Engineer: The target is a rosid late embryogenesis abundant protein with an LEA-2 subgroup domain, and the binder is a 66-residue minibinder.

Target sequence: MKIKSPKFRVRSASFSDFEVGNGTSPSFNLDMDVKFGVKNTNFGHFNYEDGIVEFEYRGTRIGQVNVYEARARARSTRKVADSLELTSNGLSANSQSQLASDISSGIIPITSASKLDGKIHLMKVIKKKKFAHMNCTMEIVLATQSVQNIVCK

Starting design: DDEDDEDEEEFERQEKLAEVFQEGMEEVYEVLKARFPGNEEALERYAAYFSELFEQAFEAVVAAQQ

Predicted complex (target, then binder):
């Protein structure tokens, strides 16, 4: 019998506020609505603790959001919706010049990462510690003010 | 890694079948508990065995329905 690690992924994202500047210096300040999924392929439920999802632009953290403890039922995906701000305020000079290029191209690439600590409970007697890792890449499309090409490992 | 998301819609479609199988697993657990009261080691061993059988049966039913 093999108990598998659940998968933690960004399922979709959209924006409720979309401010991108290319005047004196490149910048963004975005309010993003995101839907996450905790996919549990085991025949036992996955109880996980509070976690944090961090979003990065080229290695710099641009935002984060809390995910509260919950249960992903056996053979199901627990769906979680949340909102967060993404900001370029903390970018280094090197990342700032890369942002100018990305804005010119119309695509801003970002990544998300997280780890949920939890336990799989199988047949009420078997308990195994497992982690649900998130490692996703996605693209912010300036022309449509949307997110595309969400790929999670 | 063989658990990519290419079949996510199919995974979600199987939710009702998975609930039926979970009910069956709970019934088996109650039989095991009645047979091995207070014997956690036996319960754990047989629970692991039956969990593997239920998973195999679930996969077979899914395959037969396609």
């Amino acid at each position: 019998m093999k108990i598998k690690s659940p998968k933690f992924r960004v399922r979709s994202a959209s924006f409720s506020d979309f401010e991108v500047g290319n005047g004196t210096s490149p910048s963004f300040n975005l309010d993003m609505d995101v839907k996450f999924g905790v996919k549990n392929t085991n025949f036992g439920h996955f109880n996980y603790e509070d976690g944090i999802v961090e979003f990065e632009y080229r290695g710099t953290r641009i935002g984060q959001v809390n995910v509260y403890e919950a249960r992903a039922r056996a053979r199901s995906t627990r769906k979680v919706a949340d909102s967060l701000e993404l900001t370029s305020n903390g970018l280094s000079a090197n990342s700032q010049s890369q942002l100018a290029s990305d804005i010119s191209s119309g695509i801003i690439p970002i990544t998300s990462a997280s780890k949920l600590d939890g336990k799989i409970h199988l047949m009420k007697v078997i308990k195994k510690k497992k982690f649900a890792h998130m490692n996703c890449t996605m693209e912010i499309v300036l022309a449509t003010q949307s997110v595309q090409n969400i790929v999670c490992k | 890694d063989d658990e990519d998301d290419e079949d996510e819609e199919e995974f979600e479609r199987q939710e009702k079948l998975a609930e039926v199988f979970q009910e069956g697993m709970e019934e088996v657990y109650e039989v095991l508990k009645a047979r091995f009261p207070g014997n956690e080691e036996a319960l754990e061993r047989y629970a692991a065995y039956f969990s593997e059988l239920f998973e195999q049966a679930f996969e077979a039913v899914v395959a037969a329905q396609q």

How does the binder sit?

Analyst: The structures and binding effects are all computed rather than measured, so they may be mistaken. Two helices lie against the target's strands and loops. The acidic start of the binder faces target Arg9, Arg11, Lys39 and Lys79. Further along, both helices meet a largely hydrophobic patch around target Phe43, Met123 and Val125. Each mutant is compared with the working design, the best so far.

Engineer: What does Glu3Lys+Glu8Leu do to the binder?

Analyst: Loop residue Glu3 has no steady contact, while Glu8 in helix 1 forms salt bridges with target Arg11 and Lys39 and a hydrogen bond to Thr77. The predicted effect is negative. Lys3 stays free, and Leu8 only leans on Lys39. Losing an acid among these basic residues probably costs the most.

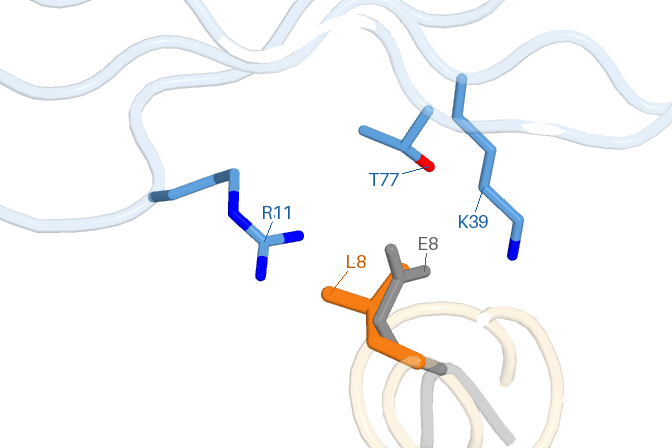
Glu8Leu beside target Arg11, Lys39 and Thr77, with the old side chain gray, the new one orange and the target's residues blue. In every panel, a dashed line is a polar contact in that particular model; the text counts only contacts that most of the models share.

Engineer: What about Glu44Lys+Glu55Lys?

Analyst: In helix 2, Glu44 rests against target Val125, and Glu55 against target Phe43. The pair is predicted to strengthen binding and enters the working design. Both lysines keep those contacts, and Lys44 also reaches target Ile126. Lysine's longer hydrocarbon stem may suit these nonpolar neighbours, though neither mutation is tested alone.

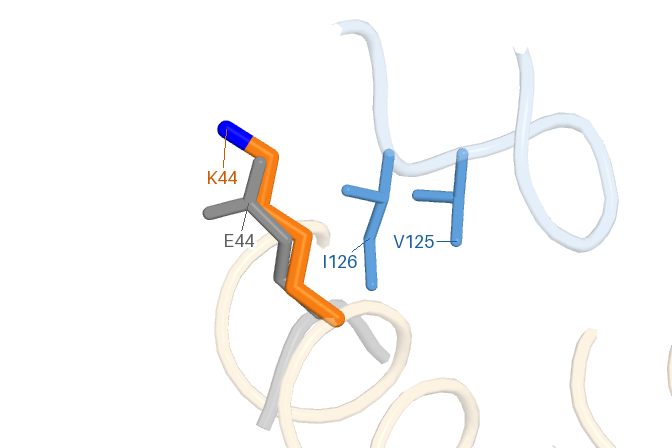
Glu44Lys with target Val125 and Ile126.

Engineer: And Glu15Asp+Ala47Trp?

Analyst: Glu15 in helix 1 touches target Ser76 and hydrogen-bonds to the Thr77 backbone, while Ala47 in helix 2 sits against target Met123. This mutant is far inferior by the score. It has no reliable placement, so I can only suggest that aspartate is too short or tryptophan too bulky.

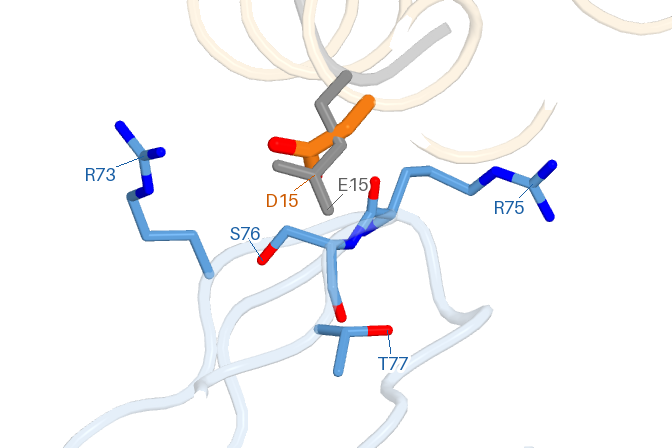
Glu15Asp laid onto the earlier design's pose, near target Arg73, Arg75, Ser76 and Thr77.

Engineer: How does Glu6Lys+Ala48Met fare?

Analyst: Glu6 is a loop residue without a steady partner, and Ala48 in helix 2 just grazes target Ile126. The mutant is predicted to boost binding, so both mutations carry forward. Lys6 remains free, but Met48 lies against target Met1 and Ile126, plausibly filling space that alanine leaves open.

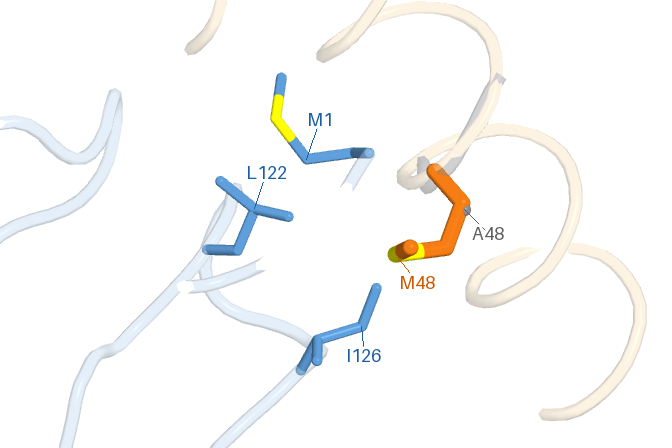
Ala48Met among target Met1, Leu122 and Ile126.

Engineer: What happens with Glu15Asp+Glu52Asp?

Analyst: Glu15 holds target Ser76 and the Thr77 backbone, and Glu52 in helix 2 touches target Met1. The predicted effect is strongly negative. Asp52 still meets Met1, while Asp15 trades its contacts for a salt bridge with target Arg73. Binder residues 51 and 55 also lose Met1. Keeping the charge seems insufficient when the side chains shorten.

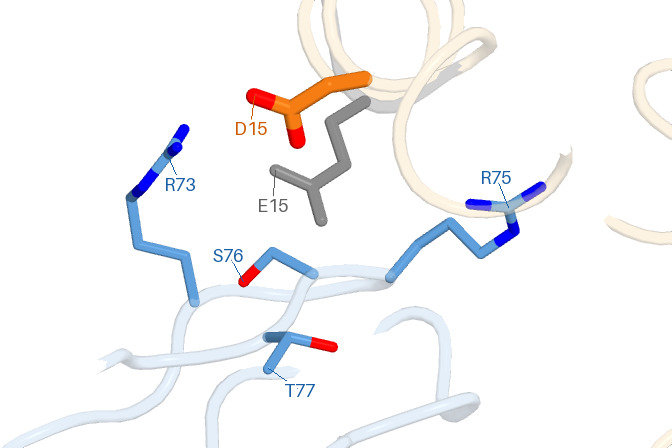
Glu15Asp with target Arg73, Arg75, Ser76 and Thr77.

Engineer: And Asp4Leu+Phe11Lys?

Analyst: Asp4 in the loop has no lasting contact. Phe11 in helix 1 nestles among target Lys39, Thr41, Arg75 and Ser76, with a backbone hydrogen bond to Arg75. The pair is predicted to weaken binding greatly. Leu4 finds no partner, Lys11 comes close to the like-charged target Arg11, and binder Glu8 and Glu12 lose salt bridges. Repulsion and the missing ring are the likely causes.

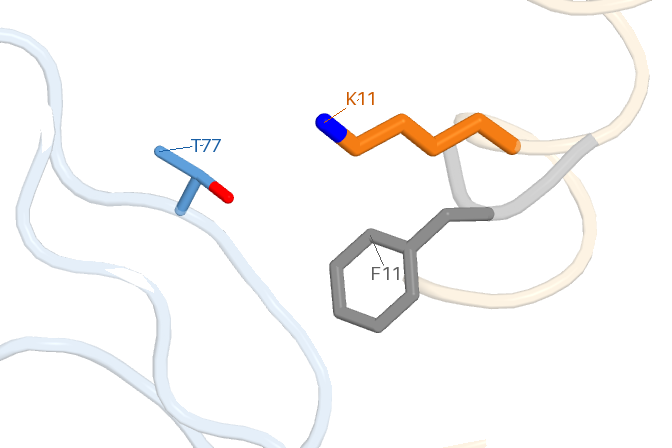
Phe11Lys near target Thr77, with the old binder laid onto the new pose.

Engineer: What comes of Glu15Lys+Phe50Tyr?

Analyst: Glu15 contacts target Ser76 and Thr77, and Phe50 in helix 2 meets target Met123. By the score, the mutant is inferior. Tyr50 keeps its contact, but Lys15 only brushes Ser76 and lacks the hydrogen bond. Lysine cannot accept such a bond, which may explain the loss.

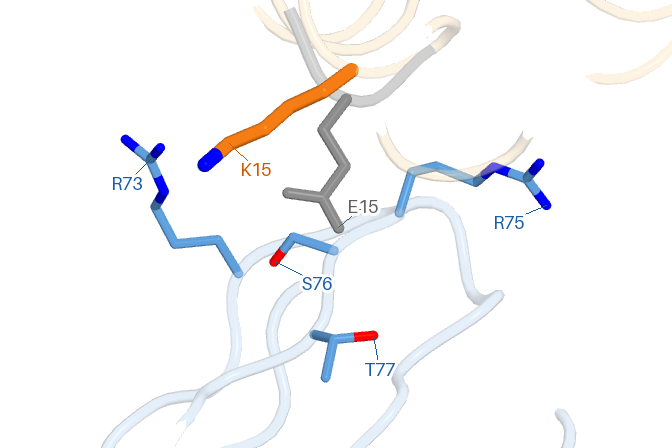
Glu15Lys with target Arg73, Arg75, Ser76 and Thr77.

Engineer: And in Glu15Lys+Met25Leu?

Analyst: Along with Glu15, this replaces the helix 1 methionine touching target Phe43 and Met123. It is predicted to diminish binding sharply. Lys15 meets target Ser76 without bonding to Thr77, Leu25 retains only Met123, and binder Glu12 loses its salt bridges. Leucine's shorter reach may add to the cost of reversing the charge.

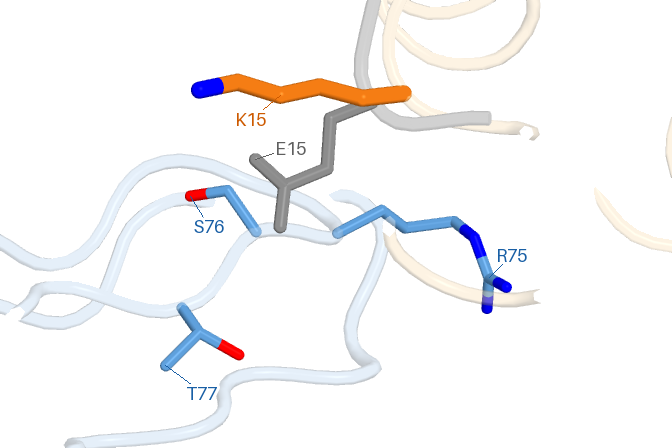
Glu15Lys beside target Arg75, Ser76 and Thr77.

Engineer: What does Phe11Trp+Phe50Met give?

Analyst: Phe11 sits among target Lys39, Thr41, Arg75 and Ser76, and Phe50 against Met123. Predicted binding is about unchanged, so the working design stays. Met50 keeps Met123, and Trp11 keeps the old partners while adding target Asn40 and a hydrogen bond to Thr77. A larger ring appears to fit, but lost contacts at binder Glu8 and Met25 may offset any gain.

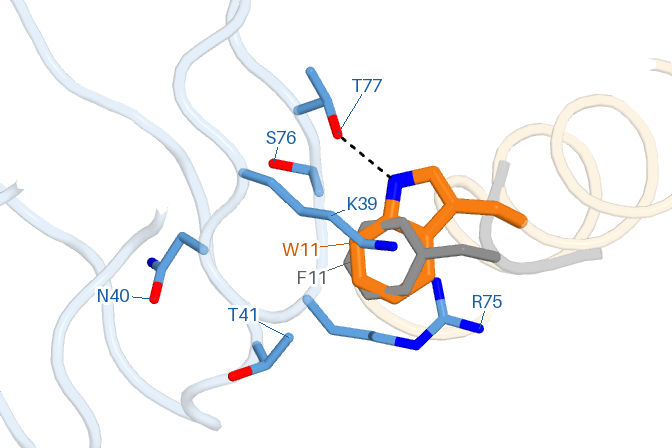
Phe11Trp among target Lys39, Asn40, Thr41, Arg75, Ser76 and Thr77.

Engineer: How about Met48Lys+Ser51Asn?

Analyst: In helix 2, Met48 touches target Met1 and Ile126, and Ser51 touches target Met1 and Leu122. The predicted effect is roughly neutral, and neither is kept. Those contacts persist, and Asn51 adds a hydrogen bond to the target Phe43 backbone. Lysine's long stem can apparently stand in for methionine.

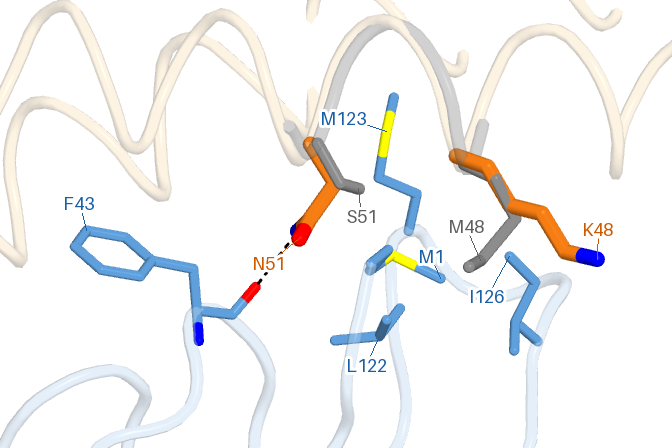
Met48Lys and Ser51Asn with target Met1, Phe43, Leu122, Met123 and Ile126.

Engineer: And Phe50Trp+Ser51Leu?

Analyst: Phe50 lies against target Met123, and Ser51 against Met1 and Leu122. The mutant is about level by the score and is not adopted. Trp50 has no steady contact, while Leu51 adds Met123 to serine's partners, so one may compensate for the other.

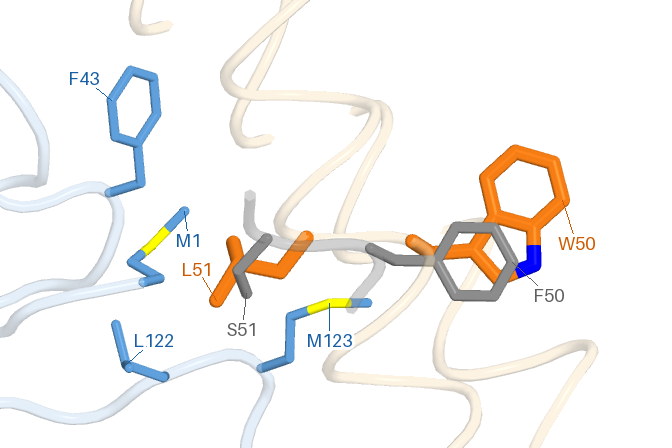
Phe50Trp and Ser51Leu near target Met1, Phe43, Leu122 and Met123.

Engineer: What is predicted for Glu15Asp+Met25Tyr?

Analyst: Glu15 engages target Ser76 and Thr77, and Met25 meets target Phe43 and Met123. Binding is predicted to weaken greatly. The binder's position is too uncertain to read contacts. Every Glu15Asp mutant so far fares poorly, which casts suspicion on the shorter acid, though a rigid tyrosine could also fit badly.

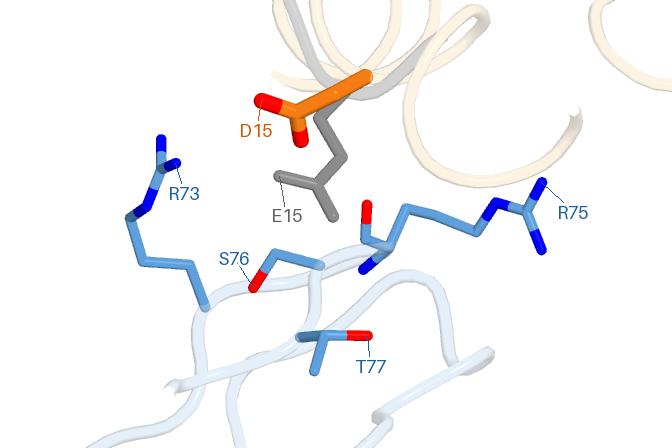
Glu15Asp near target Arg73, Arg75, Ser76 and Thr77.

Engineer: What about Asp1Leu+Leu43Phe?

Analyst: Asp1 is free at the binder's tip, and Leu43 in helix 2 only skims target Val125. The predicted effect is strongly negative. Leu1 stays free and the new ring settles against Val125, while binder Val28 loses target Met123 and Lys55 loses target Met1. These shifts do not clearly explain so large a drop.

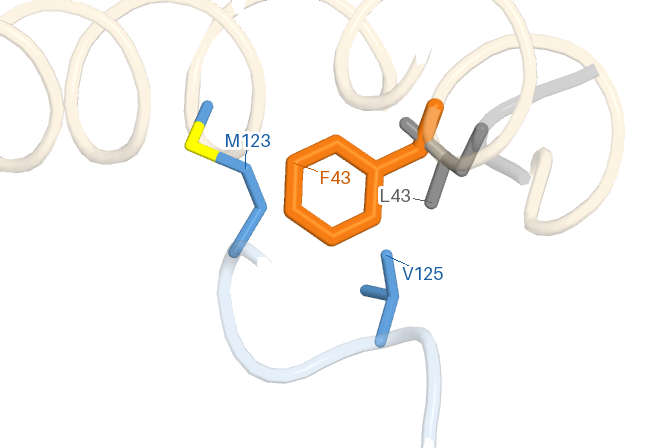
Leu43Phe on the binder, with target Met123 and Val125.

Engineer: And Glu19Leu+Phe58His?

Analyst: Glu19 in helix 1 forms a salt bridge with target Arg73, and Phe58 in helix 2 lies against target Phe43 and Arg75. This pair is predicted to diminish binding substantially. Leu19 touches Arg73 without pairing charges, and His58 keeps Phe43 and hydrogen-bonds to Arg75. That bond probably cannot repay a lost salt bridge and a less hydrophobic ring.

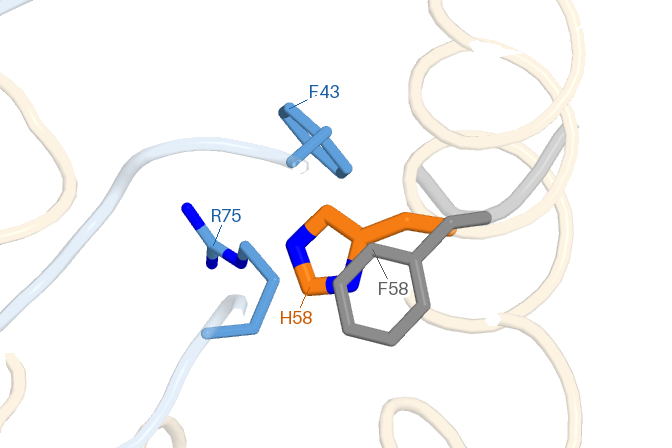
Phe58His beside target Phe43 and Arg75.

Engineer: How does Leu43Val+Ser51Met compare?

Analyst: Leu43 grazes target Val125, and Ser51 meets target Met1 and Leu122. It is far inferior by the score. Val43 loses touch, and Met51 adds target Met123, while binder Val28 loses Met123 and Met48 loses Met1. Since leucine is tolerated at 51, bulk alone is a weak explanation, and the change at 43 may matter.

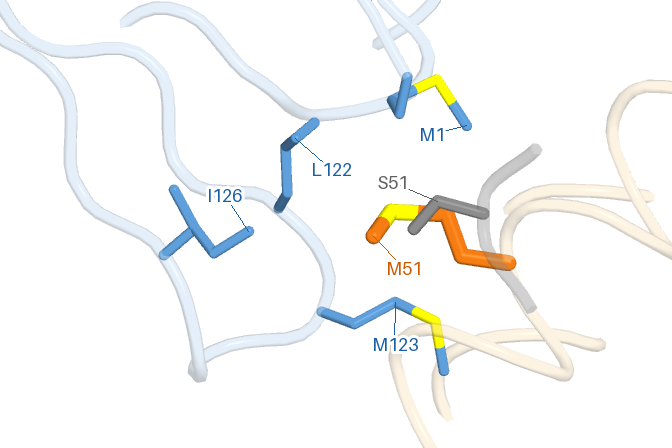
Ser51Met among target Met1, Leu122, Met123 and Ile126.

Engineer: What follows from Glu15Thr+Tyr29Glu?

Analyst: Glu15 reaches target Ser76 and Thr77, and Tyr29 in helix 1 covers target Met123, Lys124 and Val125. The mutations are predicted to weaken binding markedly. Thr15 barely reaches target Arg75 and Ser76. Glu29 gains a hydrogen bond to the Lys124 backbone but gives up Val125, and binder Glu19 and Glu30 lose salt bridges. Both replacements seem too small for their sites.

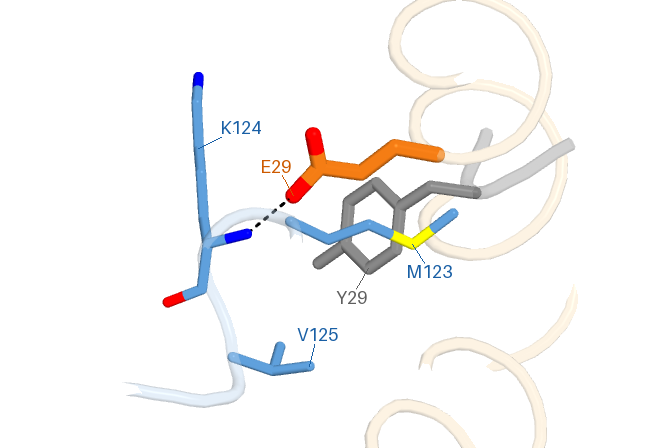
Tyr29Glu with target Met123, Lys124 and Val125.

Engineer: And Phe11His+Glu15Thr?

Analyst: These helix 1 neighbours together contact target Lys39, Thr41 and the stretch from Arg75 to Thr77. Their replacement has a strongly negative predicted effect. No dependable arrangement emerges, perhaps because a smaller, polar ring and a short threonine loosen the same part of the interface.

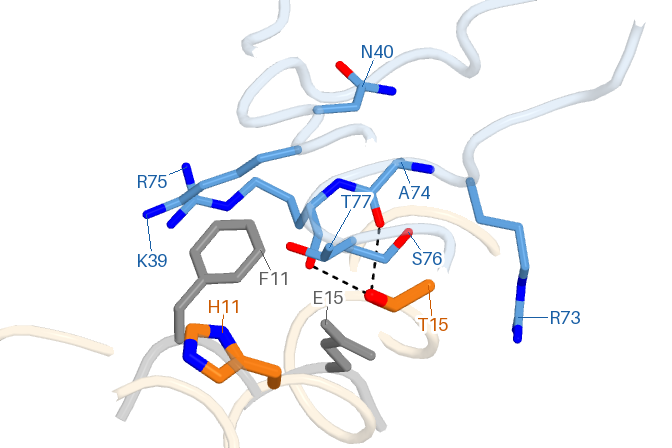
Phe11His and Glu15Thr near target Lys39, Asn40 and Arg73 through Thr77.

Engineer: What does Gln14Arg+Ser51Thr do?

Analyst: Gln14 in helix 1 lightly touches target Arg75, and Ser51 meets target Met1 and Leu122. The mutant is superior by the score and becomes the working design. Both new residues keep the same partners, and binder Lys44 regains target Val125, as it also does in poorer mutants. Threonine's extra methyl may fit more snugly, but the contacts leave the gain unexplained.

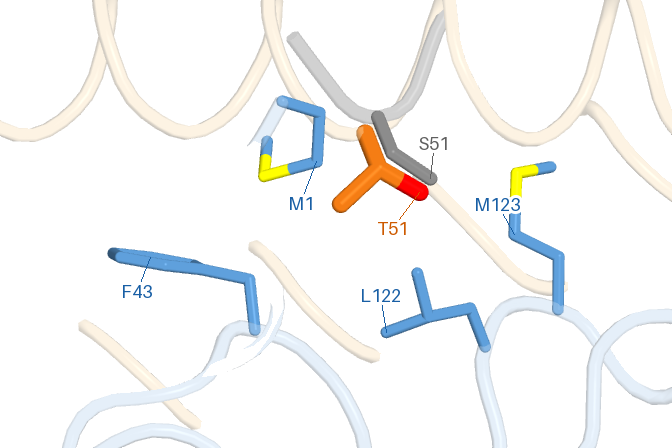
Ser51Thr among target Met1, Phe43, Leu122 and Met123.

Engineer: Which design comes out best overall?

Analyst: The one carrying Glu6Lys+Gln14Arg+Glu44Lys+Ala48Met+Ser51Thr+Glu55Lys. It is far superior to the start by the score, with a confidently predicted interface.

Final design: DDEDDKDEEEFERREKLAEVFQEGMEEVYEVLKARFPGNEEALKRYAMYFTELFKQAFEAVVAAQQ

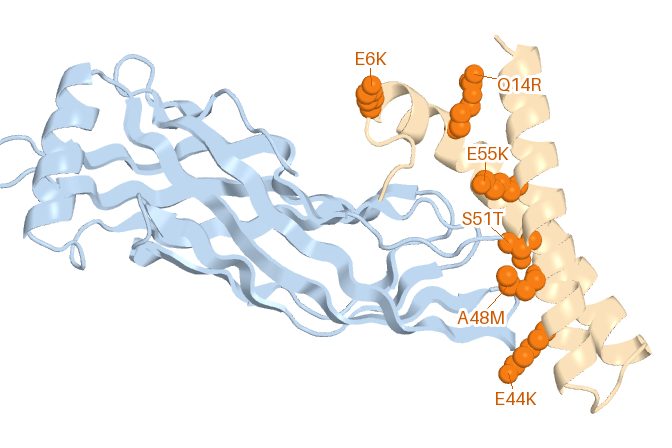
The final complex, with the target pale blue, the binder pale orange and side chains that differ from the start as orange spheres.

Engineer: So what does this target want from a binder?

Analyst: The predictions favor acids at binder positions 8, 12 and 19, facing target Arg9, Arg11, Lys39, Lys79 and Arg73. They favor a large aromatic ring at 11, and glutamate at 15 to reach the target Thr77 backbone. Every mutant replacing Glu15 fares worse, although mutations always come in pairs, so individual effects are inferred.

Around target Phe43, Met123 and Val125, they favor keeping binder Met25, Tyr29, Leu43, Ala47 and Phe58. Long side chains at 44, 48 and 55 appear to suit the surface formed by target Met1, Phe43, Val125 and Ile126. Position 50 tolerates some variety, and threonine at 51 belongs to the best combination.

They argue against lysine at 11 or 15, shortening Glu15, and exchanging the interface's salt-bridging acids for leucine. A new hydrogen bond or extra contact brings little predicted benefit when established ones are lost.